# Fitting a nanobody to a bacterial DUF2493 protein

Our target was a bacterial protein containing a DUF2493 domain, and our binder was a nanobody.

Target sequence: MMHIIIAGSRNFNDYSVVEKEMMNYIGKFIGKLEIEIISGGATGVDALGERFAREHNLPLRIVPADWKTYGRSAGPRRNEQMARMAGTLVAFWDGKSRGTKNMIKMAWKHGLIVKVVNV

Starting nanobody: QVQLVESGGGLVQPGGSLRLSCVASGFTFSSNNNYNMGWFRQAPGKEREGLSRINLGPGGFTSYSDSVKGRFTISRDNAKNTVYLQMNSLKPEDTAVYYCARDNPLVSSGRGFYYWGQGTQVTVSS

Co-folded model of the target and the binder:
Amino acid sequence: MMHIIIAGSRNFNDYSVVEKEMMNYIGKFIGKLEIEIISGGATGVDALGERFAREHNLPLRIVPADWKTYGRSAGPRRNEQMARMAGTLVAFWDGKSRGTKNMIKMAWKHGLIVKVVNV
Amino acid sequence: QVQLVESGGGLVQPGGSLRLSCVASGFTFSSNNNYNMGWFRQAPGKEREGLSRINLGPGGFTSYSDSVKGRFTISRDNAKNTVYLQMNSLKPEDTAVYYCARDNPLVSSGRGFYYWGQGTQVTVSS
Repeated sequence: MMHIIIAGSRNFNDYSVVEKEMMNYIGKFIGKLEIEIISGGATGVDALGERFAREHNLPLRIVPADWKTYGRSAGPRRNEQMARMAGTLVAFWDGKSRGTKNMIKMAWKHGLIVKVVNV
Repeated sequence: QVQLVESGGGLVQPGGSLRLSCVASGFTFSSNNNYNMGWFRQAPGKEREGLSRINLGPGGFTSYSDSVKGRFTISRDNAKNTVYLQMNSLKPEDTAVYYCARDNPLVSSGRGFYYWGQGTQVTVSS
């Protein structure tokens, strides 16, 4: 099974960009490979990634941050947790989001294939 | 039982090229395994640096660090159970021991690079 993190800016809400890029990247393998989408459960790109999984009938795993327990370190902890369970990151990044930068760093640290889409 | 053996290192002048090979045994390059393999290097007194990744699935997806993007190319030959690193436009800063590695997506402690070769020396000097 191929585990793909879709992550990015919390303020990015253009689903057509996510749909187009993900279909260009993996579209020919949908229905031919087992693919699970992994989401951090935040707004923006995370929500668009969840929509992509649902509309294409792909398994979806949501890994929320535990803000109550870890406070401001919850996001980075969740990002590393996702990186440990996936082989690929597709990040939709405005070049500014610190959370997305951290996700990219964690993915590289843990040996993932990293694709960054500038938005 | 997984073994990775690097070869193709050596002495080369600046601007030159080398191709490194990583021959794998103990598993096959099957699309069903969905492993990532990567190339790393370590210069004396420095931390090990990840350079490139390739997914062994049918898509063959790759990624590169900024330090080598555009100069280095990762590839594979499934029939030979081998991953390559083509290194062009070599600089003295590329001098290091080069390692290949394979991840383990099945460990409960988390995915990461757990299998390593012994390394091959690359020296870039005039």

The site on the target offered a hydrophobic patch around Met2, Tyr25, Phe29 and Ile113, the ring of Trp108, and backbone available for hydrogen bonds at Arg84, Gly87 and Gly111. The nanobody met it with all three binding loops, CDR1 to CDR3, and some framework.

Every structure and binding effect here was predicted by computation, not measured. In each round, a script mutated the incumbent, meaning the best nanobody so far. Numbering runs sequentially along each chain, without an antibody scheme.

## Round 1

We began with p.Arg53Leu and p.Arg111Asn. In CDR2, Arg53 had lain against target Trp108, Gly111 and Ile113, hydrogen bonding to the tryptophan's backbone. In CDR3, Arg111 had paired backbones with target Arg84 and also touched Ala86 and Gly87.

The predicted verdict for this variant: a greatly impaired binder. No reliable complex emerged, so the blame could not be divided between the mutations.

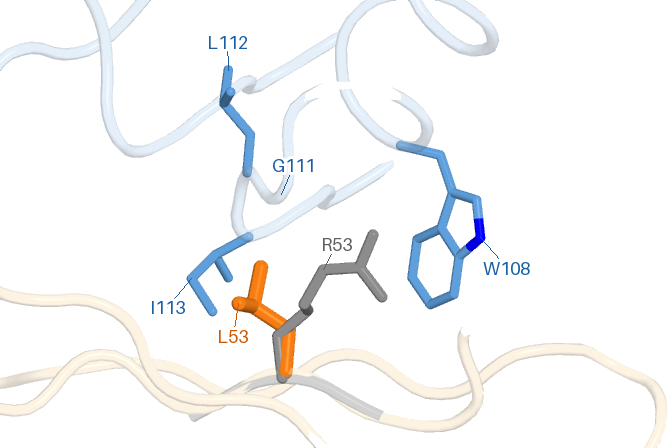
The p.Arg53Leu variant overlaid on the earlier pose, with the old side chain gray, the new one orange, and target Trp108, Gly111 and Ile113 blue. Throughout, dashed lines are the polar contacts of just the one model drawn; the description keeps to bonds found in a majority of the models.

## Round 2

Next, p.Arg53Leu came with p.Ser109Thr and p.Gly112Thr in CDR3. Besides Arg53's contacts around target Trp108, this involved binder Ser109, whose backbone had bonded to target Arg84, and binder Gly112, which had grazed target His110.

With these in place, predicted binding was far weaker than the incumbent's. The binder could not be placed with confidence, leaving the cause open.

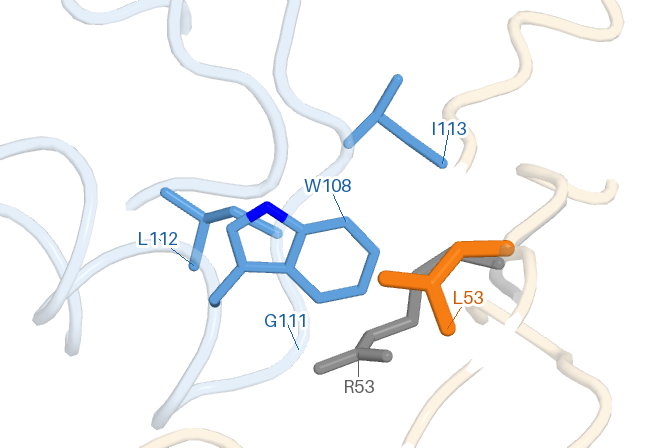
A close view of p.Arg53Leu with target Trp108, Gly111, Leu112 and Ile113.

## Round 3

Each loop received one mutation: p.Asn36Tyr, p.Asn55Ser and p.Phe113Tyr. Binder Asn36 had bonded to the backbone of target Gly87 and Gly111. Both asparagines had touched target Ile113, and the phenylalanine had rested on target Gly111.

The computed verdict on the trio was sharply reduced binding. There was no trustworthy pose, though a bulky tyrosine probably could not reproduce the bonds of Asn36's small amide.

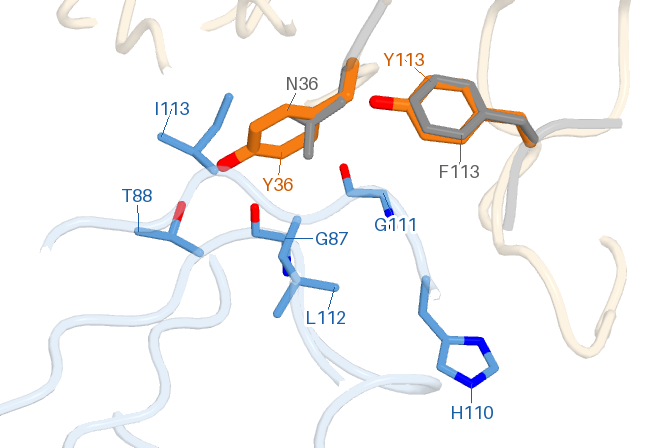
Mutations p.Asn36Tyr and p.Phe113Tyr, overlaid on the earlier pose beside target Gly87, Gly111 and Ile113.

## Round 4

Then came p.Phe61Asn, p.Arg111Tyr and p.Gly112Asp. In CDR2, Phe61 had covered target Met2, Tyr25 and Phe29. The arginine had held target Arg84, and the glycine had skimmed target His110.

Here was the call: predicted binding was far down. No clear pose formed. Putting a polar amide against a hydrophobic patch was one plausible cost among the three changes.

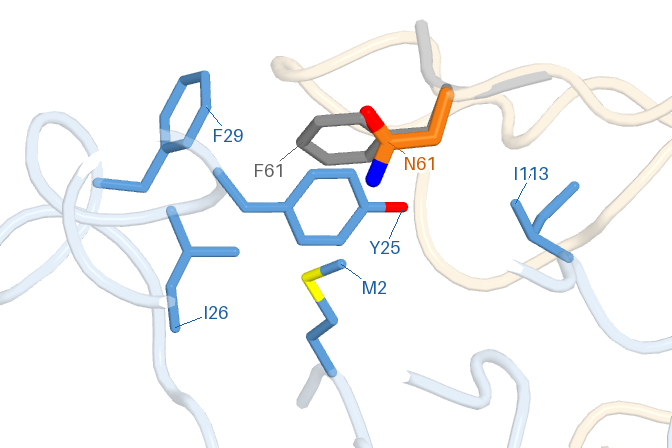
Mutation p.Phe61Asn, superimposed on the earlier pose near target Met2, Tyr25 and Phe29.

## Round 5

This round paired p.Arg53Ser with p.Asn55Val in CDR2. Both original residues had touched target Ile113, and the arginine had also reached target Trp108 and Gly111.

This variant's entry read: predicted to be a much poorer binder. Its placement was uncertain, but serine may have been too short to cover the target's tryptophan.

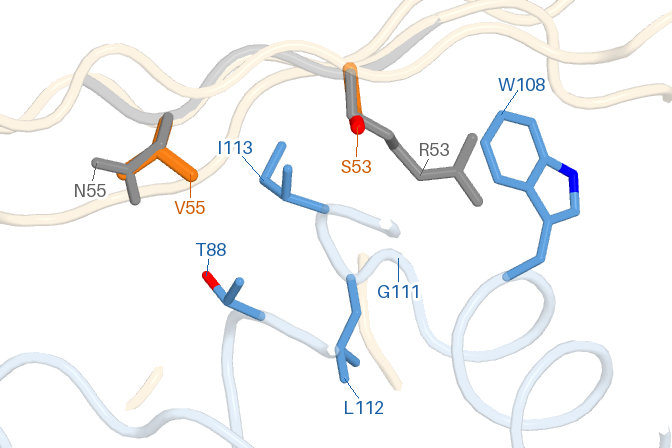
Mutations p.Arg53Ser and p.Asn55Val, laid over the earlier pose with target Trp108, Gly111 and Ile113.

## Round 6

The mutations were p.Asn55Asp, p.Gly59Leu and p.Arg111Lys. In CDR2, Asn55 had contacted target Ile113 and Gly59 had only brushed target Phe29. The arginine had lain along target Arg84, Ala86 and Gly87.

With all three in place, modelled binding was much weaker than the incumbent's. Without a dependable complex, there were no contacts to explain why.

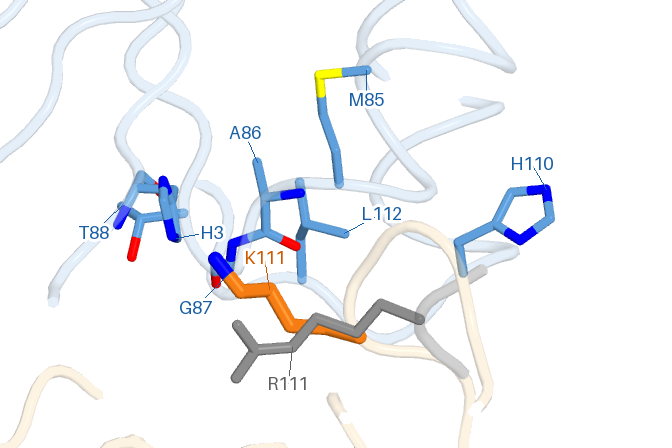
Mutation p.Arg111Lys, overlaid on the earlier pose near target Ala86, Gly87 and His110.

## Round 7

Two CDR3 neighbours changed through p.Ser109Phe and p.Gly110Tyr. The serine's backbone had bonded to target Arg84, which the glycine had scarcely reached.

The verdict on this pair was a large predicted loss of binding. No convincing pose was found. Two rings in place of two small residues may have crowded or reshaped the loop.

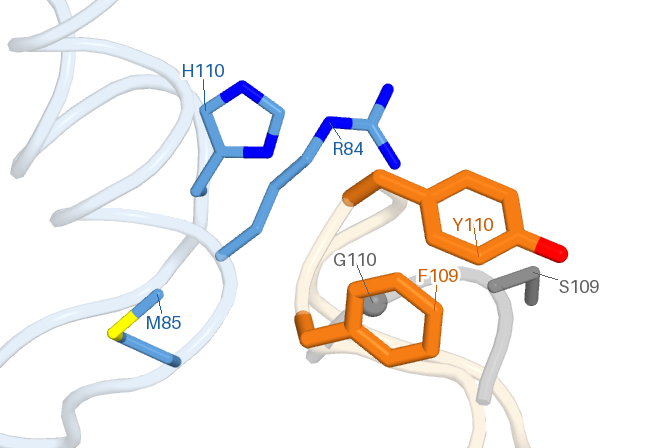
Mutations p.Ser109Phe and p.Gly110Tyr, superimposed on the earlier pose beside target Arg84, Met85 and His110.

## Round 8

Now p.Asn36Leu accompanied p.Phe113Tyr. Recall that the asparagine had bonded to the backbone of target Gly87 and Gly111, while the phenylalanine had leaned on the latter.

The computed call: binding was steeply down. The pose was unresolved, but leucine is about asparagine's size and its side chain cannot hydrogen bond, so I would suspect the missing amide.

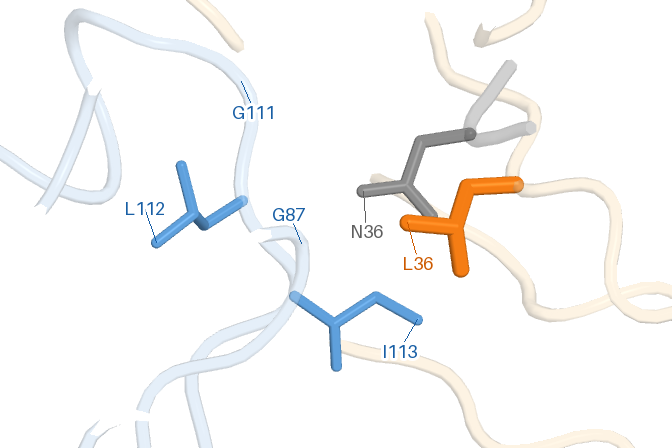
Mutation p.Asn36Leu with target Gly87, Gly111, Leu112 and Ile113.

## Round 9

In CDR2, the script made p.Asn55Trp and p.Phe61Trp. The asparagine had sat against target Ile113, and the phenylalanine against target Met2, Tyr25 and Phe29.

For this variant, the predicted verdict was a severely impaired binder. It found no well-defined placement, perhaps because two tryptophans were more than this surface could accommodate. The starting design remained the incumbent.

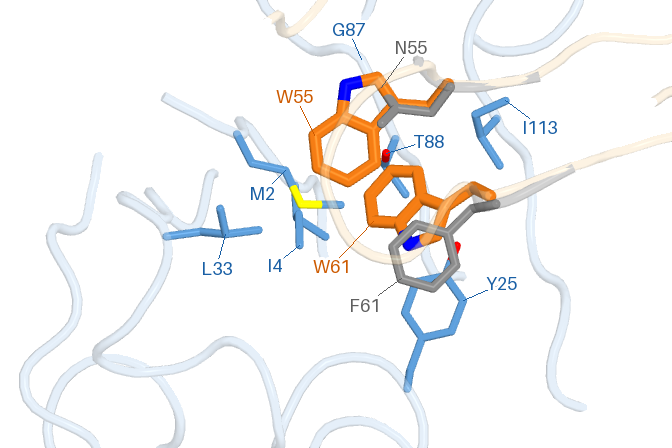
Mutations p.Phe61Trp and p.Asn55Trp, laid over the earlier pose with target Met2, Tyr25 and Ile113.

## Round 10

Here p.Asn33Ser joined p.Phe113Tyr. In CDR1, Asn33 had made no lasting target contact, while the CDR3 phenylalanine had rested on target Gly111.

With both in place, predicted binding was stronger, and this became the incumbent. Binder Ser33 just grazed target Met2. Binder Tyr113 still lay on target Gly111 and added a hydrogen bond to its backbone, while binder Asn36 lost its own bond there and binder Asn55 left target Ile113.

The new hydroxyl may have helped, although it was not tested alone. Its presence here also made the other mutations likelier culprits in rounds 3 and 8.

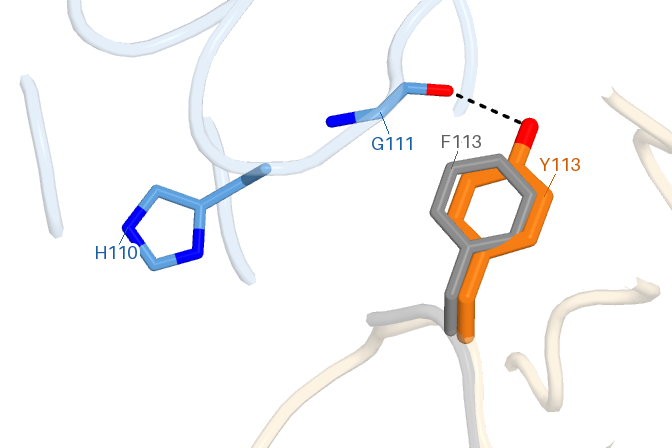
Mutation p.Phe113Tyr beside target His110 and Gly111.

## Round 11

The next pair was p.Asn34Asp in CDR1 and p.Gly59Leu in CDR2. In the incumbent, the asparagine had only brushed target Met1, and the glycine target Phe29.

The verdict was improved predicted binding, and both mutations were carried forward. Binder Asp34 packed against target Met1 and Met2 and hydrogen bonded to target His3. Binder Leu59 reached target Met2, Ile26, Phe29 and Leu33, while binder Phe61 traded target Phe29 for Thr88 and Ile113.

Leucine plausibly filled hydrophobic space that glycine had left empty. Still, the aspartate may share the credit, and the same leucine had not rescued round 6.

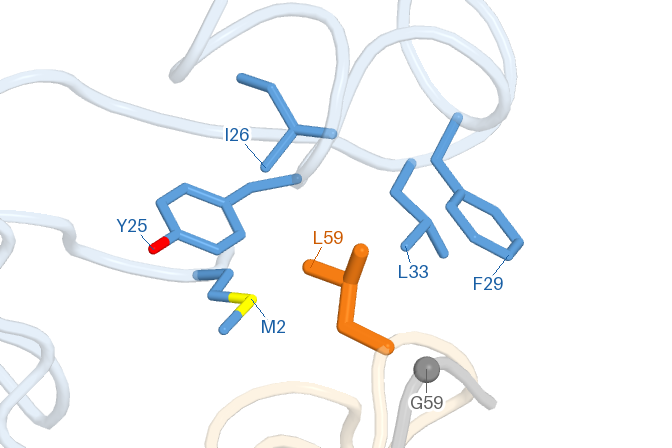
Mutation p.Gly59Leu among target Met2, Tyr25, Ile26, Phe29 and Leu33.

## Round 12

We then had p.Ile54Lys and p.Tyr113Leu. In CDR2, Ile54 had hardly touched target Ile113, whereas the tyrosine had both packed against and bonded to target Gly111.

Here was the call: predicted binding was far down. Binder Lys54 stayed marginal, and binder Leu113 made no steady contact. Binder Asn36 regained its bond to target Gly111 and binder Phe61 reached target Ile26, but the binder's Arg53, Pro58 and Arg111 all lost contacts. A charge at position 54 may have unsettled CDR2, though its effect was not isolated.

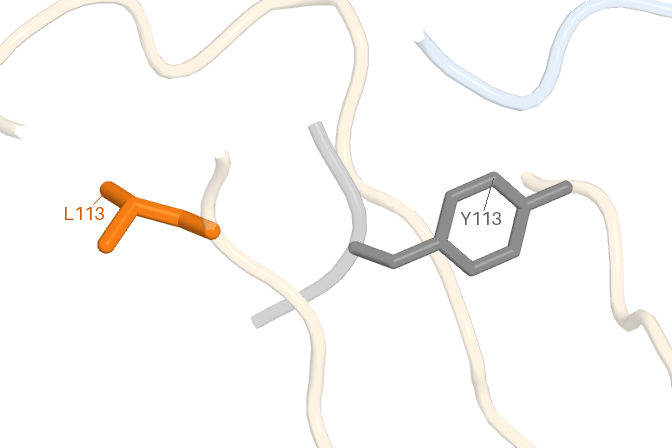
Mutation p.Tyr113Leu, with the old binder laid onto the new pose and no target residue near enough to draw.

## Round 13

This round combined p.Arg53Leu, p.Phe61Met and p.Tyr113Leu. The arginine had touched target Trp108 and Gly111 and bonded to the backbone of target Trp108 and Leu112. The phenylalanine had contacted target Tyr25, Thr88 and Ile113, and the tyrosine had bonded to target Gly111.

This variant's entry read: predicted to be an improved binder, and the new incumbent. Binder Leu53 covered target Trp108 and Gly111, binder Met61 lay along target Tyr25, Ile113 and Lys115, and binder Leu113 met target His110 and Gly111. Elsewhere, the binder's Asn36 bonded to target Gly111 again, its Asn55 returned to target Ile113, and its Pro58 moved from target Phe29 to Met2. Its Leu59 lost target Ile26.

Hydrophobic fit may have outweighed the surrendered hydrogen bonds. Notice that both new leucines had appeared in losing variants, so their value apparently depended on their company.

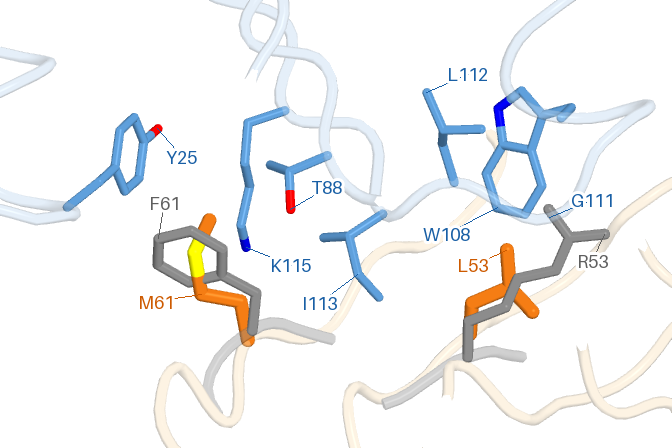
Mutations p.Phe61Met and p.Arg53Leu with target Tyr25, Trp108, Gly111, Ile113 and Lys115.

## Round 14

Next were p.Asn55Tyr and p.Tyr114Phe. Binder Asn55 had rested on target Ile113, and Tyr114 in CDR3 had skimmed target Arg84.

With these in place, expected binding was far weaker than the incumbent's. Binder Tyr55 still touched target Ile113, while binder Phe114 had no stable contact. The binder's Asp34 and Pro58 lost target Met2 and its Met61 lost target Lys115, although its Leu59 gained target Leu33. The ring at position 55 may have displaced its neighbours.

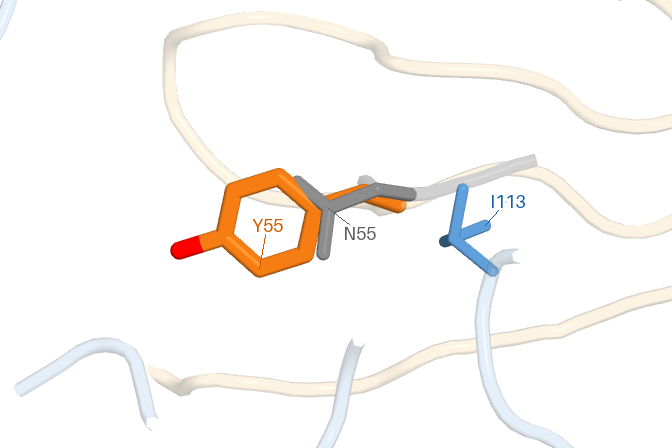
Mutation p.Asn55Tyr beside target Ile113.

## Round 15

Within CDR2 came p.Asn55Ser and p.Pro58Val. The asparagine had contacted target Ile113, and the proline target Met2 and Leu33.

The computed verdict on the pair was reduced binding. Binder Ser55 kept target Ile113 and binder Val58 touched target Phe29 and Leu33, but neither Val58 nor binder Asp34 held target Met2. Proline's rigid ring may have helped set the loop's shape, though the serine could also have mattered.

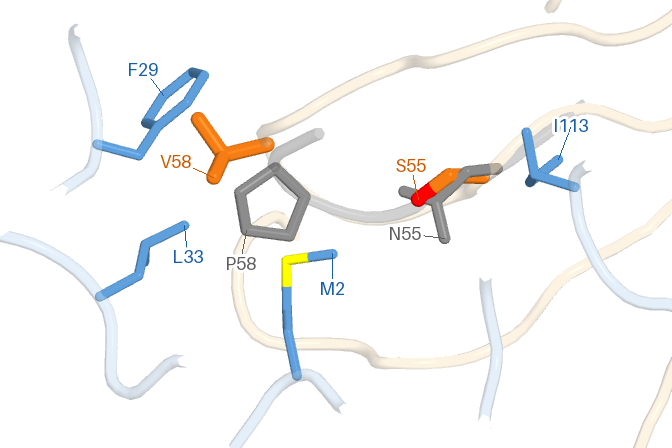
Mutations p.Pro58Val and p.Asn55Ser with target Met2, Phe29, Leu33 and Ile113.

## Round 16

The script made p.Thr62Ile in CDR2 and p.Gly110Asn in CDR3. The threonine's backbone had bonded to target Lys115, and the glycine had grazed target Arg84.

The call: predicted binding was essentially flat, and the incumbent stayed. Binder Ile62 kept the backbone bond, binder Asn110 paired backbones with target Arg84, and binder Met61 gained target Thr88. However, the binder's Ser109 lost its bond to target Arg84, its Asp34 left target Met2, and its Arg111 left target Gly87. Gains and losses seemingly cancelled.

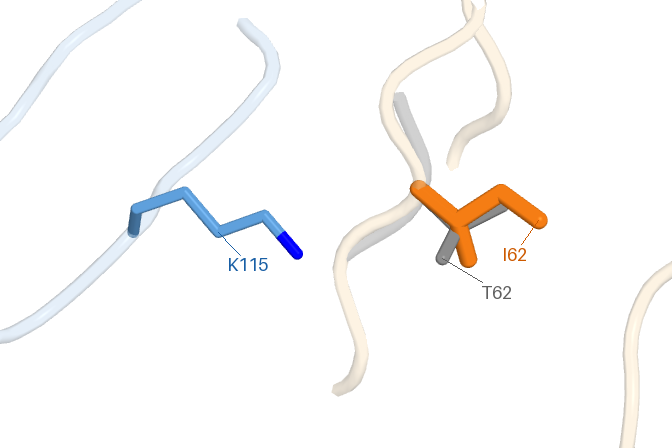
Mutation p.Thr62Ile next to target Lys115.

## Round 17

Two CDR2 residues changed through p.Leu53Trp and p.Leu59Tyr. The first had covered target Trp108 and Gly111, the second target Met2 and Phe29.

The predicted verdict for this variant: a greatly impaired binder. Both rings kept those partners, binder Tyr59 added target Ile26, and binder Tyr114 bonded to the backbone of target Lys109 and His110. Yet the binder's Pro58, Ser109 and Leu113 lost their holds on target Met2, Arg84 and Gly111, respectively. The extra bulk perhaps shifted the whole interface.

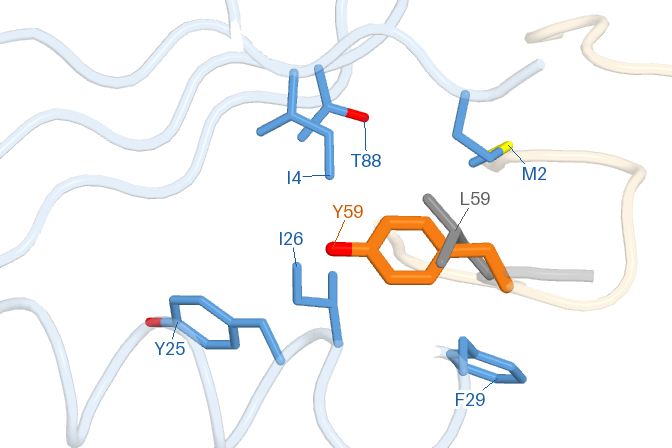
Mutation p.Leu59Tyr among target Met2, Tyr25, Ile26 and Phe29.

## Round 18

The mutations were p.Asp34Tyr, p.Leu59Phe and p.Arg111Lys. The aspartate had touched target Met2, the leucine target Met2 and Phe29, and the arginine target Arg84, Ala86 and Gly87.

With these in place, predicted binding was weaker than the incumbent's. Binder Tyr34 kept target Met2, and binder Phe59 added target Ile26 and Leu33. Binder Lys111 retained the backbone pairing with target Arg84, exchanged target Gly87 for Leu112, and bonded to target His110 and Gly111. Binder Pro58 lost target Met2, but with so much gained, the contacts did not readily explain the decline.

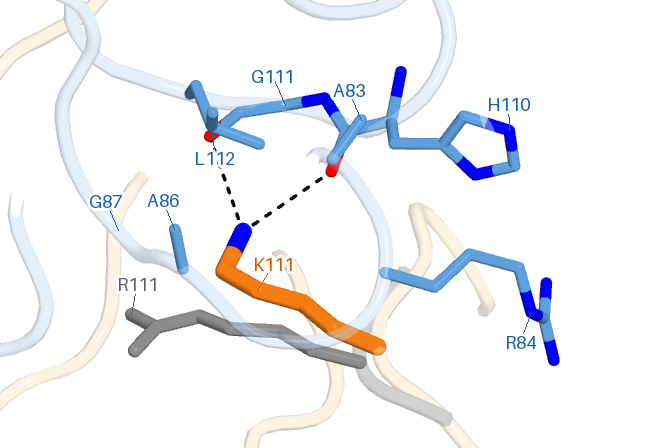
Mutation p.Arg111Lys with target Arg84, Ala86, Gly87, His110, Gly111 and Leu112.

## What this target wanted

The best design came from round 13, with predicted binding far better than the start's. Relative to that start, it carried p.Asn33Ser, p.Asn34Asp, p.Arg53Leu, p.Gly59Leu, p.Phe61Met and p.Phe113Leu.

Final nanobody: QVQLVESGGGLVQPGGSLRLSCVASGFTFSSNSDYNMGWFRQAPGKEREGLSLINLGPLGMTSYSDSVKGRFTISRDNAKNTVYLQMNSLKPEDTAVYYCARDNPLVSSGRGLYYWGQGTQVTVSS

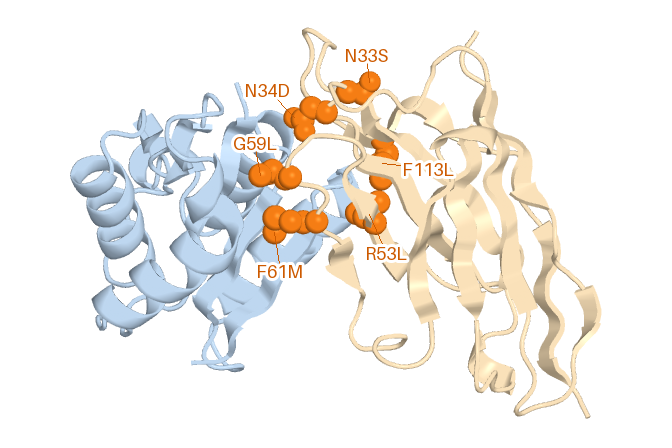
The whole final complex, with the target pale blue, the binder pale orange, and side chains that differ from the start as orange spheres.

The predictions favored medium-sized hydrophobic side chains: binder Pro58 and Leu59 on the patch around target Met2, binder Met61 across target Tyr25 and Ile113, binder Leu53 on target Trp108, and binder Leu113 against target His110 and Gly111.

They also favored keeping the polar anchors. Binder Asn36 bonded to the backbone of target Gly87 and Gly111, while the backbones of binder Ser109 and Arg111 held target Arg84. Binder Thr62 and the never-mutated framework residue Ser63 secured target Lys115 and Val114.

What did they disfavor? Every variant that replaced binder Asn36, Asn55 or Arg111 lost ground, as did those with aromatic rings at binder positions 53 or 59, lysine at 54, or valine at 58. Because mutations always came in groups, these remain inferences about combinations. On the whole, the predictions favored moderate hydrophobic bulk that preserved neighbouring contacts over larger side chains that simply touched more of the target.